The target is the CobW C-terminal domain-containing protein from Klebsiella pneumoniae.

Target sequence: MFNTSGFMLEEKVVSATPRFHFVAEKQNDVSSIVVELDYPVDISEVSRVMENLLLSFAEQLMRYKGMLWIDGEPNRLLFQGVQRLYSADWDRPWGDETPHSTLVFIGIQLPEEEIRAAFAGLRR

Starting nanobody, numbered sequentially along the chain: QVQLQESGGGLVQAGGSLRLSCAASGSITSNVVMGWYRQAPGKQREFVAISFGTLRLVAGSVKGRFTISRDNAKNTVYLQMNSLEPEDTAVYYCNVKQGDDSYWGQGTQVTVSA

Predicted complex (target, then binder):
């Protein structure tokens, strides 16, 4: 199970003024957001949501990963990314498990309500 | 406004191949999500393949047989369908999403005979 307390932080974010961004990183403004959805989602809609979030907040996102319940698919979709780079592939089937989606976003001063609202609109 | 033109459907024997294309015209952004869905008679429309950024993903049921590719200069997405089976018979629809908008093609029939 992914857990932010056990998550290894990436290298500190570097700005054009290194002294400033190093100070911010040492104060540990890193936060995490866990989004859970108990309904299947359409892959093109979740892709659109992810693209929109990256357009808006890529500088604040350090890492994200998730497991998605995709409508019509028997297998879990695993995705992960760092800033604007992400990948996805099919994992093992749900089988007898109750399907659900879990997404974790790690970053600096993440806009929690905006992220949660973006995924709340994905209901089938 | 985006307009979509699909092509490449037809009749093919089981084991054969087809390549679908969908050309998008109009106001296309760089973060556009393009993909393919299909609908067989009496069934719900189902996901087949999606392309956005560097990600290319096909539905699990067609993995290893279908490949999605994209020509960004032409705003065109392609679906290469190999090892076709009668169960692949459907109308195939191109889908383009950007911002809050979703656009669908008119559909192209793919028929796979035993």
């Amino acid at each position: 199970m992914f857990n932010t307390s056990g998550f290894m932080l990436e290298e500190k974010v570097v700005s054009a003024t290194p002294r400033f961004h190093f100070v911010a990183e040492k104060q540990n403004d890193v936060s995490s957001i866990v989004v859970e959805l108990d309904y299947p989602v359409d892959i093109s809609e979740v892709s659109r949501v992810m693209e929109n979030l990256l357009l808006s907040f890529a500088e604040q996102l350090m890492r994200y990963k998730g497991m998605l319940w995709i409508d019509g698919e028997p297998n879990r979709l695993l995705f992960q990314g760092v800033q604007r780079l992400y990948s996805a592939d099919w994992d093992r089937p749900w089988g007898d498990e109750t399907p659900h989606s879990t997404l974790v976003f790690i970053g600096i001063q993440l806009p929690e309500e905006e992220i949660r609202a973006a995924f709340a609109g994905l209901r089938r | 406004q985006v307009q979509l033109q699909e092509s490449g459907g037809g009749l093919v024997q089981a084991g054969g191949s087809l390549r679908l294309s969908c050309a998008a015209s109009g106001s296309i952004t760089s973060n556009v999500v393009m993909g393919w869905y299909r609908q067989a008679p009496g069934k719900q429309r189902e996901f087949v393949a999606i392309s956005f950024g560097t990600l290319r993903l096909v539905a699990g049921s067609v993995k290893g047989r279908f490949t999605i590719s994209r020509d960004n200069a032409k705003n065109t997405v392609y679906l290469q369908m190999n090892s076709l089976e009668p169960e692949d018979t459907a109308v195939y629809y191109c889908n383009v999403k950007q911002g809050d908008d979703s656009y669908w093609g008119q559909g192209t029939q793919v028929t796979v005979s035993a």

All the structures and binding outcomes we discuss are computational predictions, and none has been measured.

## Asp100Thr

We begin in CDR3 with Asp100Thr, and predicted binding improves. The binder's aspartate forms a salt bridge with target Arg48, whereas threonine only grazes that residue. Next door, binder Gly99 gains a backbone hydrogen bond to target Asn52. Perhaps the loop settles better, and an exposed salt bridge is worth little here. This candidate becomes the reference.

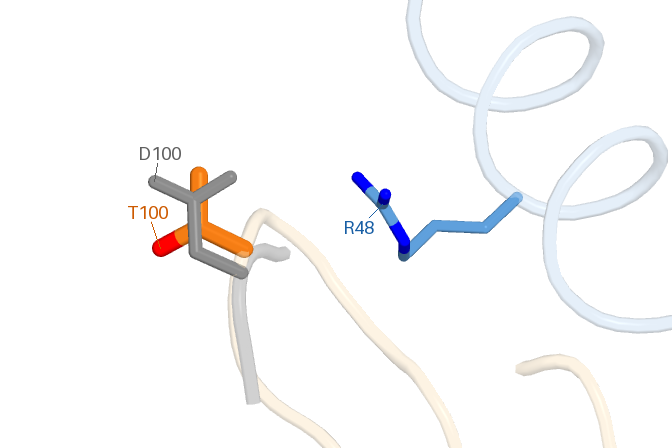
Asp100Thr beside target Arg48, with the old side chain in gray, the new one in orange and the target in blue. Each close-up shows one of several predicted models, with close polar atoms joined by dashes; the text goes by what most predictions agree on, which may be fewer bonds.

## Lys97Ala

Lys97Ala, also in CDR3, comes out ahead in the prediction. The lysine packs against target Ser44, Glu45 and Arg48, with a hydrogen bond to the serine and a salt bridge to the glutamate. Alanine keeps only the Arg48 packing, and binder Tyr37 loses a hydrogen bond to Ser44. These losses don't explain the gain, though removing a positive charge near Arg48 may help. We carry Ala97 forward with Thr100.

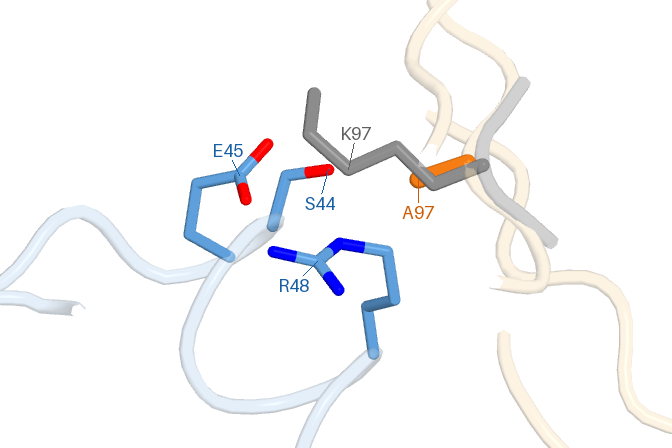
Lys97Ala with target Ser44, Glu45 and Arg48.

## Asn95Ala

With Asn95Ala, predicted affinity is lower. This CDR3 asparagine hydrogen-bonds to target Ser44, and alanine makes no lasting contact. Binder Ser102 picks up a hydrogen bond to target Glu45, apparently too little to compensate. Asn95 stays.

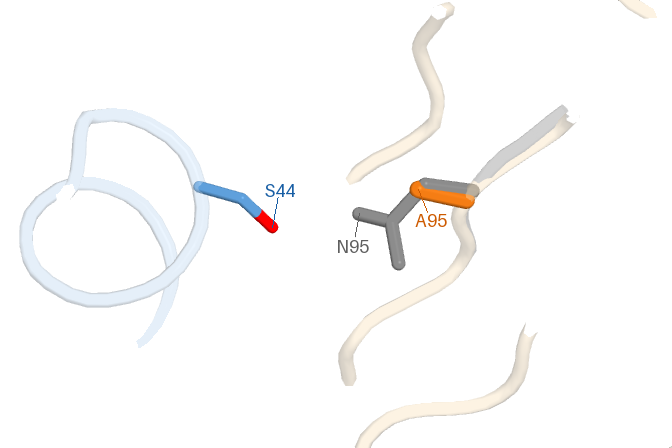
Asn95Ala with target Ser44.

## Leu55Asp

Moving to CDR2, Leu55Asp is strongly disfavored by the calculation. The binder's leucine lies against the target strand at Tyr86, Ser87 and Ala88. With aspartate, the complex cannot be modelled reliably, so we have no new contacts to read. A short, charged side chain is probably a poor cover for this patch.

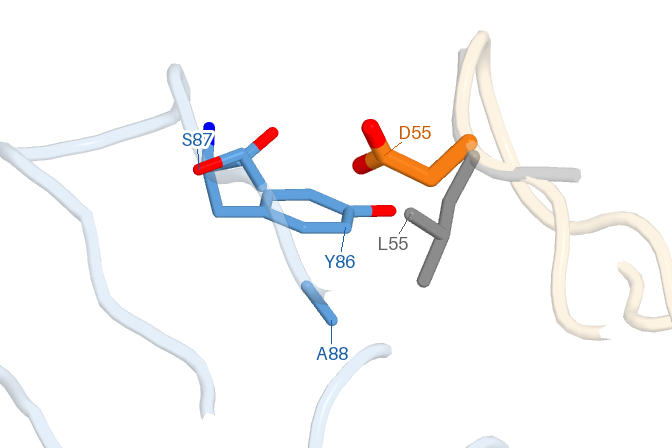
Leu55Asp laid onto the earlier design's pose, with target Tyr86, Ser87 and Ala88.

## Val33Asp

In CDR1, Val33Asp sharply reduces predicted binding. Valine rests on Ser47 in a target helix, and the aspartate version again has no dependable pose. A likely reason is the cost of stripping water from a charged group to put it in a nonpolar residue's place.

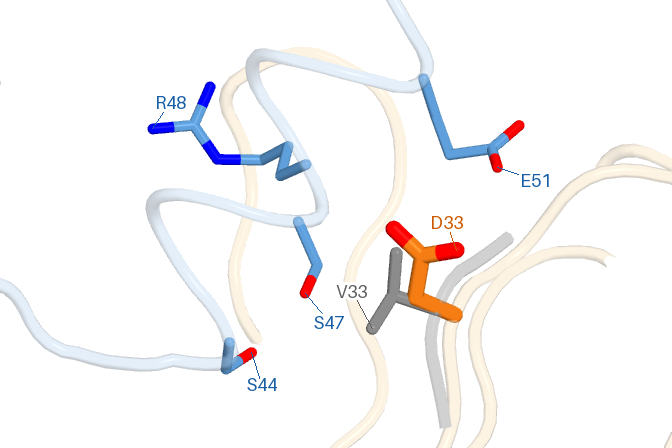
Val33Asp laid onto the earlier design's pose, with target Ser44, Ser47, Arg48 and Glu51.

## Ile50Leu

Ile50Leu, in CDR2, falls behind the reference in the prediction. Both side chains pack against target Ile43 and Ser44, so the contacts don't account for the difference. Isoleucine branches closer to the backbone, and that shape may fit better.

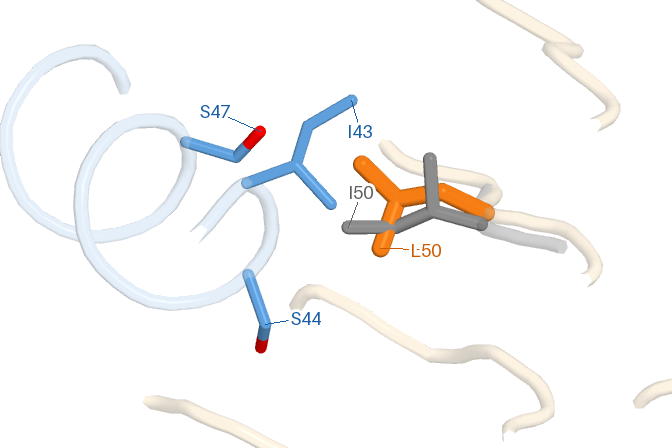
Ile50Leu with target Ile43, Ser44 and Ser47.

## Gly53Phe

For Gly53Phe, predicted affinity is much lower. This CDR2 glycine just brushes target Glu51 and Tyr86. Phenylalanine packs against target Arg84 and makes a backbone hydrogen bond to Glu51, so added contact is no guarantee of a gain. The rigid ring may be awkward in this polar setting, and we keep glycine.

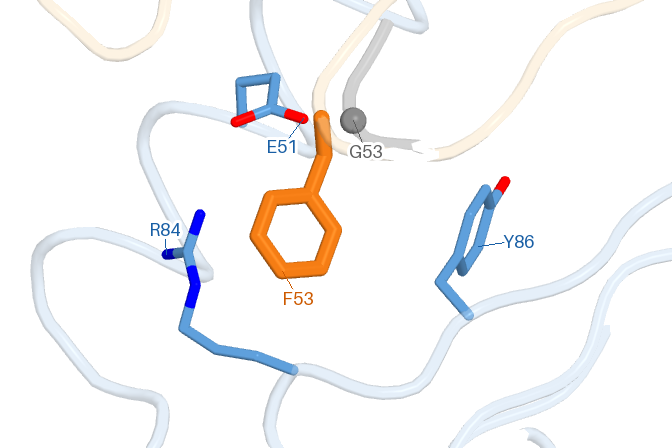
Gly53Phe with target Glu51, Arg84 and Tyr86.

## Asn31Ile

Asn31Ile, in CDR1, comes out far behind in the prediction. Asparagine packs against target Glu51, while isoleucine has no persistent partner. Binder Val32 now meets Glu51, but binder Phe52 loses it, and binder Gly99 loses its backbone hydrogen bond to target Arg48. A wholly nonpolar residue here seems to unsettle the neighboring loops.

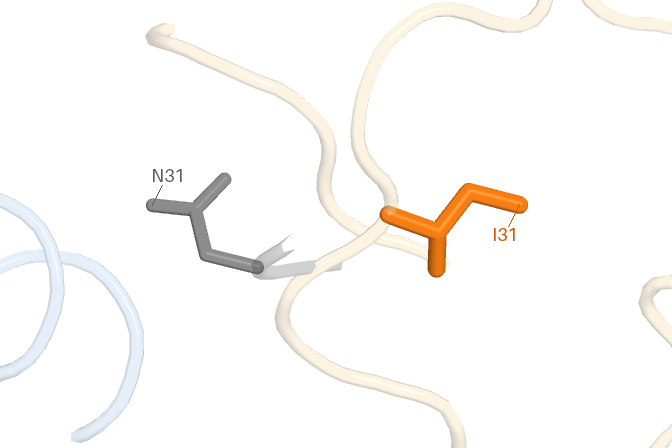
Asn31Ile with the old binder laid onto the new pose, where no target residue is close enough to be drawn.

## Gly53Arg

Gly53Arg leaves predicted binding about unchanged. Where glycine makes only glancing contact, arginine packs against target Glu51 and Tyr86, forms a salt bridge with Glu51, and hydrogen-bonds to the backbone of target Arg84. However, binder Phe52 loses its packing on Glu51, which may offset those gains. This CDR2 site evidently accepts a flexible, charged side chain better than a phenyl ring. The reference keeps Gly53.

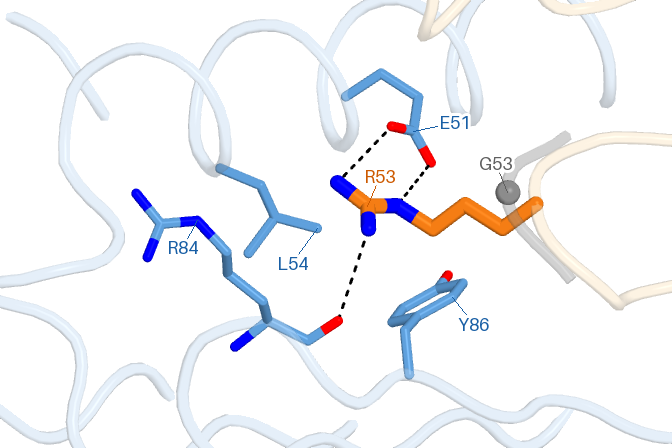
Gly53Arg with target Glu51, Leu54, Arg84 and Tyr86.

## Ala59Leu

The calculation heavily disfavors Ala59Leu, in CDR2. Alanine skims target Glu73, and leucine merely skims Glu73 and Trp90, which explains little. The flanking binder residues, Val58 and Gly60, make backbone hydrogen bonds to Trp90 and Glu73 respectively, so extra bulk might strain that stretch.

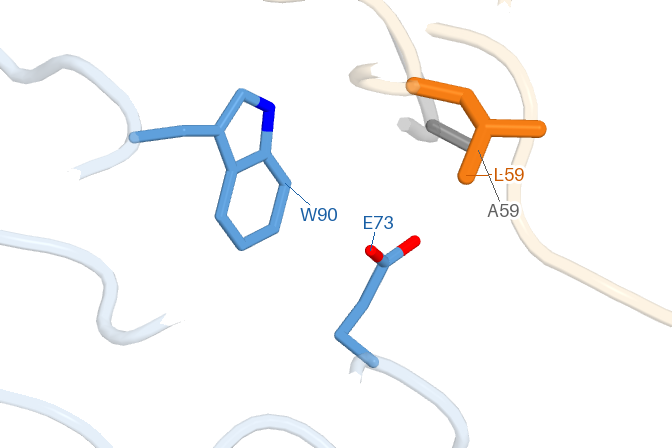
Ala59Leu with target Glu73 and Trp90.

## Gln98Trp

Back in CDR3, predicted binding is reduced by Gln98Trp. Glutamine and tryptophan alike make only marginal contact with target Arg48. The large ring finds nothing to pack against, and the contacts leave the loss unexplained.

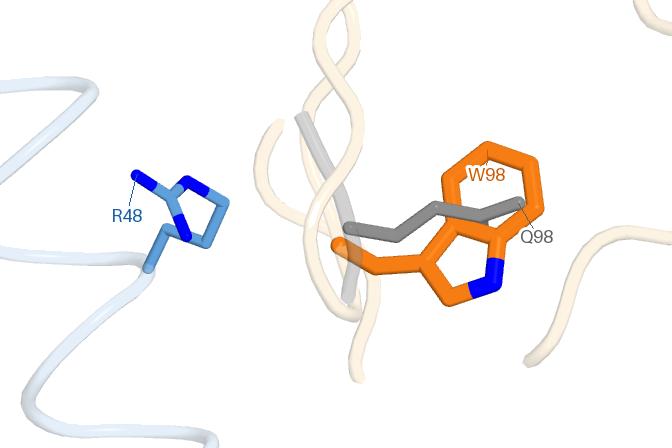
Gln98Trp with target Arg48.

## Phe52Gln

Phe52Gln lowers predicted affinity by a wide margin. This CDR2 phenylalanine spans target Ser47 and Glu51 on the helix and Tyr86 on the strand, with a backbone hydrogen bond to Tyr86. Glutamine hydrogen-bonds to Tyr86 and the Ser47 backbone, but packs only against Ser47. Polar bonds appear unable to replace the ring's broad surface.

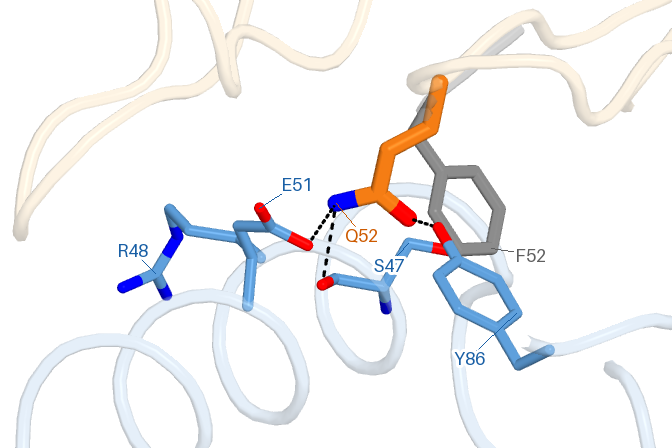
Phe52Gln with target Ser47, Arg48, Glu51 and Tyr86.

## Phe52Trp

At the same position, Phe52Trp is favored by the calculation. Tryptophan keeps phenylalanine's packing against target Ser47, Glu51 and Tyr86, extends it to Met50, and hydrogen-bonds to Glu51 and Tyr86. The larger ring probably fills the space between helix and strand more fully, while offering a hydrogen-bond donor. Trp52 joins Ala97 and Thr100 in the reference.

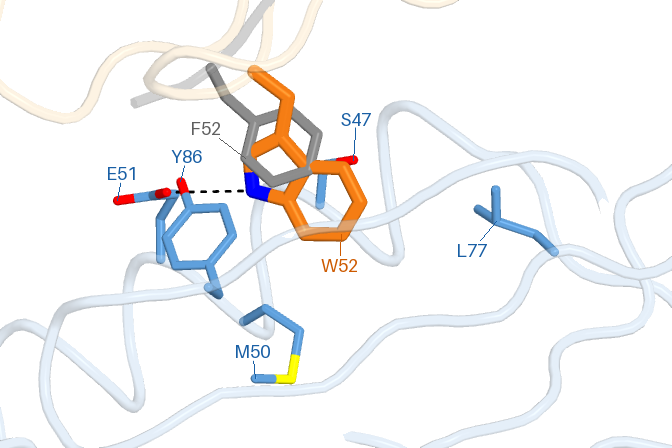
Phe52Trp with target Ser47, Met50, Glu51, Leu77 and Tyr86.

## Ile50Pro

With Ile50Pro, predicted binding drops steeply. Proline keeps isoleucine's contact with target Ile43 but loses Ser44. Hydrogen bonds appear from binder Asn31 to target Asn52 and from binder Tyr37 to target Ser44, without rescuing the candidate. Proline may distort the CDR2 backbone, and together with the leucine result, this suggests a site particular about shape.

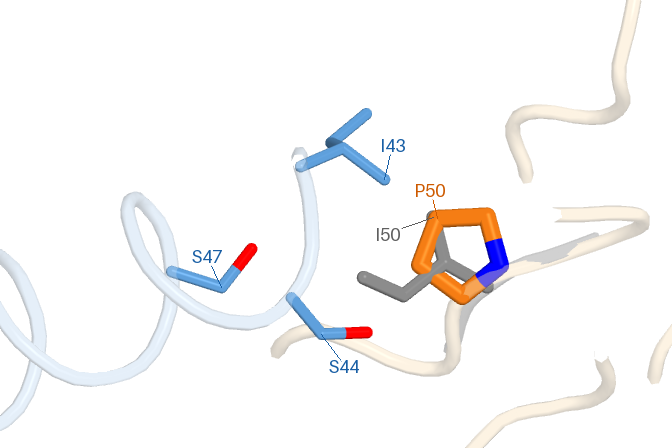
Ile50Pro with target Ile43, Ser44 and Ser47.

## Gly99Ser

Gly99Ser, in CDR3, comes out about level in the prediction. Either residue makes backbone hydrogen bonds to target Arg48 and Asn52, which is presumably why a small side chain changes little. Binder Asn31 adds a hydrogen bond to the backbone of target Glu51, with no evident benefit. We retain Gly99.

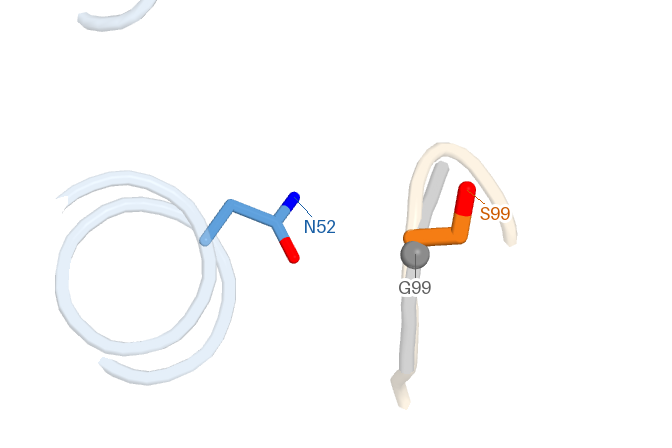
Gly99Ser with target Asn52.

## Trp52His

Predicted affinity is lower for Trp52His. Histidine preserves the packing against target Ser47, Glu51 and Tyr86 and the hydrogen bonds to Glu51 and Tyr86, but no longer reaches Met50. Elsewhere, binder Leu57 gains packing on target Trp90 and binder Lys63 a salt bridge to target Asp89, while binder Phe47 loses target Glu73. Taken together, the candidates at this position suggest that a large ring matters more than hydrogen bonding alone.

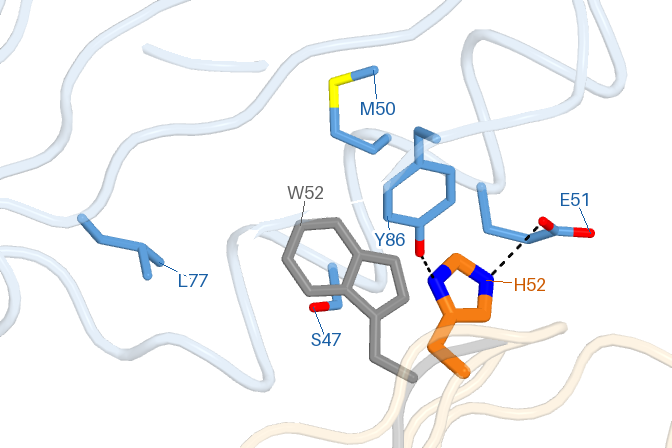
Trp52His with target Ser47, Met50, Glu51, Leu77 and Tyr86.

## Asn31Thr

Asn31Thr makes little difference to predicted binding. Asparagine's packing against target Glu51 gives way to threonine's faint contact with target Glu51 and Leu55. Since isoleucine fares so much worse, being small and polar may matter more at this CDR1 site than the contact itself. Asn31 remains.

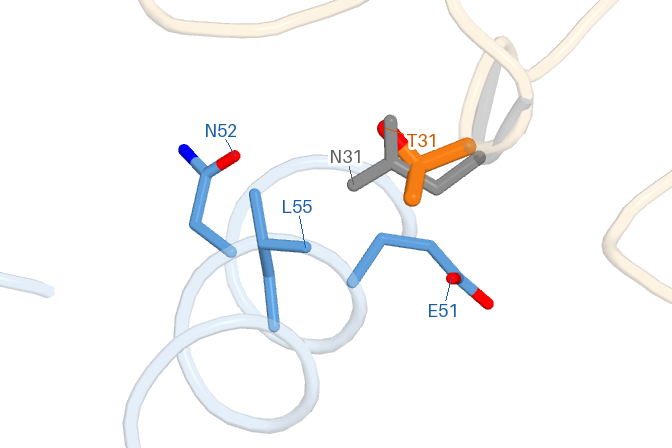
Asn31Thr with target Glu51, Asn52 and Leu55.

## What the target wants

The best design overall combines Asp100Thr, Lys97Ala and Phe52Trp. Its predicted binding is far better than that of the starting nanobody, and its interface is modelled with confidence.

Final sequence: QVQLQESGGGLVQAGGSLRLSCAASGSITSNVVMGWYRQAPGKQREFVAISWGTLRLVAGSVKGRFTISRDNAKNTVYLQMNSLEPEDTAVYYCNVAQGTDSYWGQGTQVTVSA

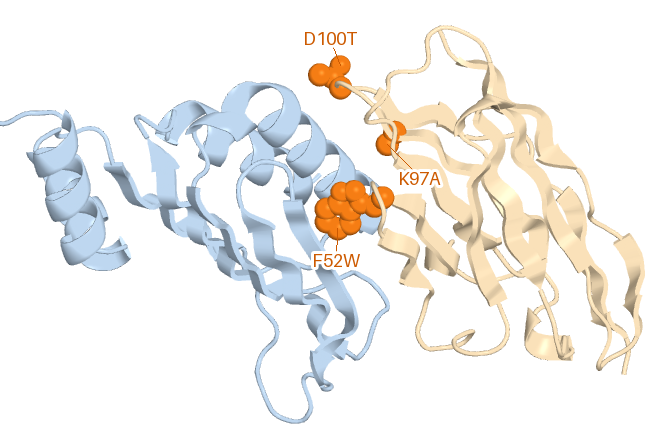
The whole final complex, with the target in pale blue, the binder in pale orange and the side chains that differ from the start as orange spheres.

The predictions favor a large aromatic at binder position 52, best of those tried being tryptophan, against target Ser47, Met50, Glu51 and Tyr86. Around it they favor nonpolar binder residues: Val33 on target Ser47, Ile50 on target Ile43 and Ser44, and Leu55 on the target strand from Tyr86 to Ala88.

In CDR3, they favor Asn95 for its hydrogen bond to target Ser44, and the small, uncharged Ala97 and Thr100 near target Arg48. Glycine or serine at binder position 99 serves for the backbone bonds to target Arg48 and Asn52. Binder position 31 suits a small polar residue, and position 53 accepts glycine or arginine. The binder's Tyr37, Phe47, Leu57, Val58 and Gly60 also contact the target, but no candidate tests them.

On the binder, the calculations argue against aspartate at 33 or 55, leucine or proline at 50, glutamine or histidine at 52, isoleucine at 31, and the bulk of Phe53, Leu59 or Trp98. Overall, they favor closely fitted packing on this target over added salt bridges.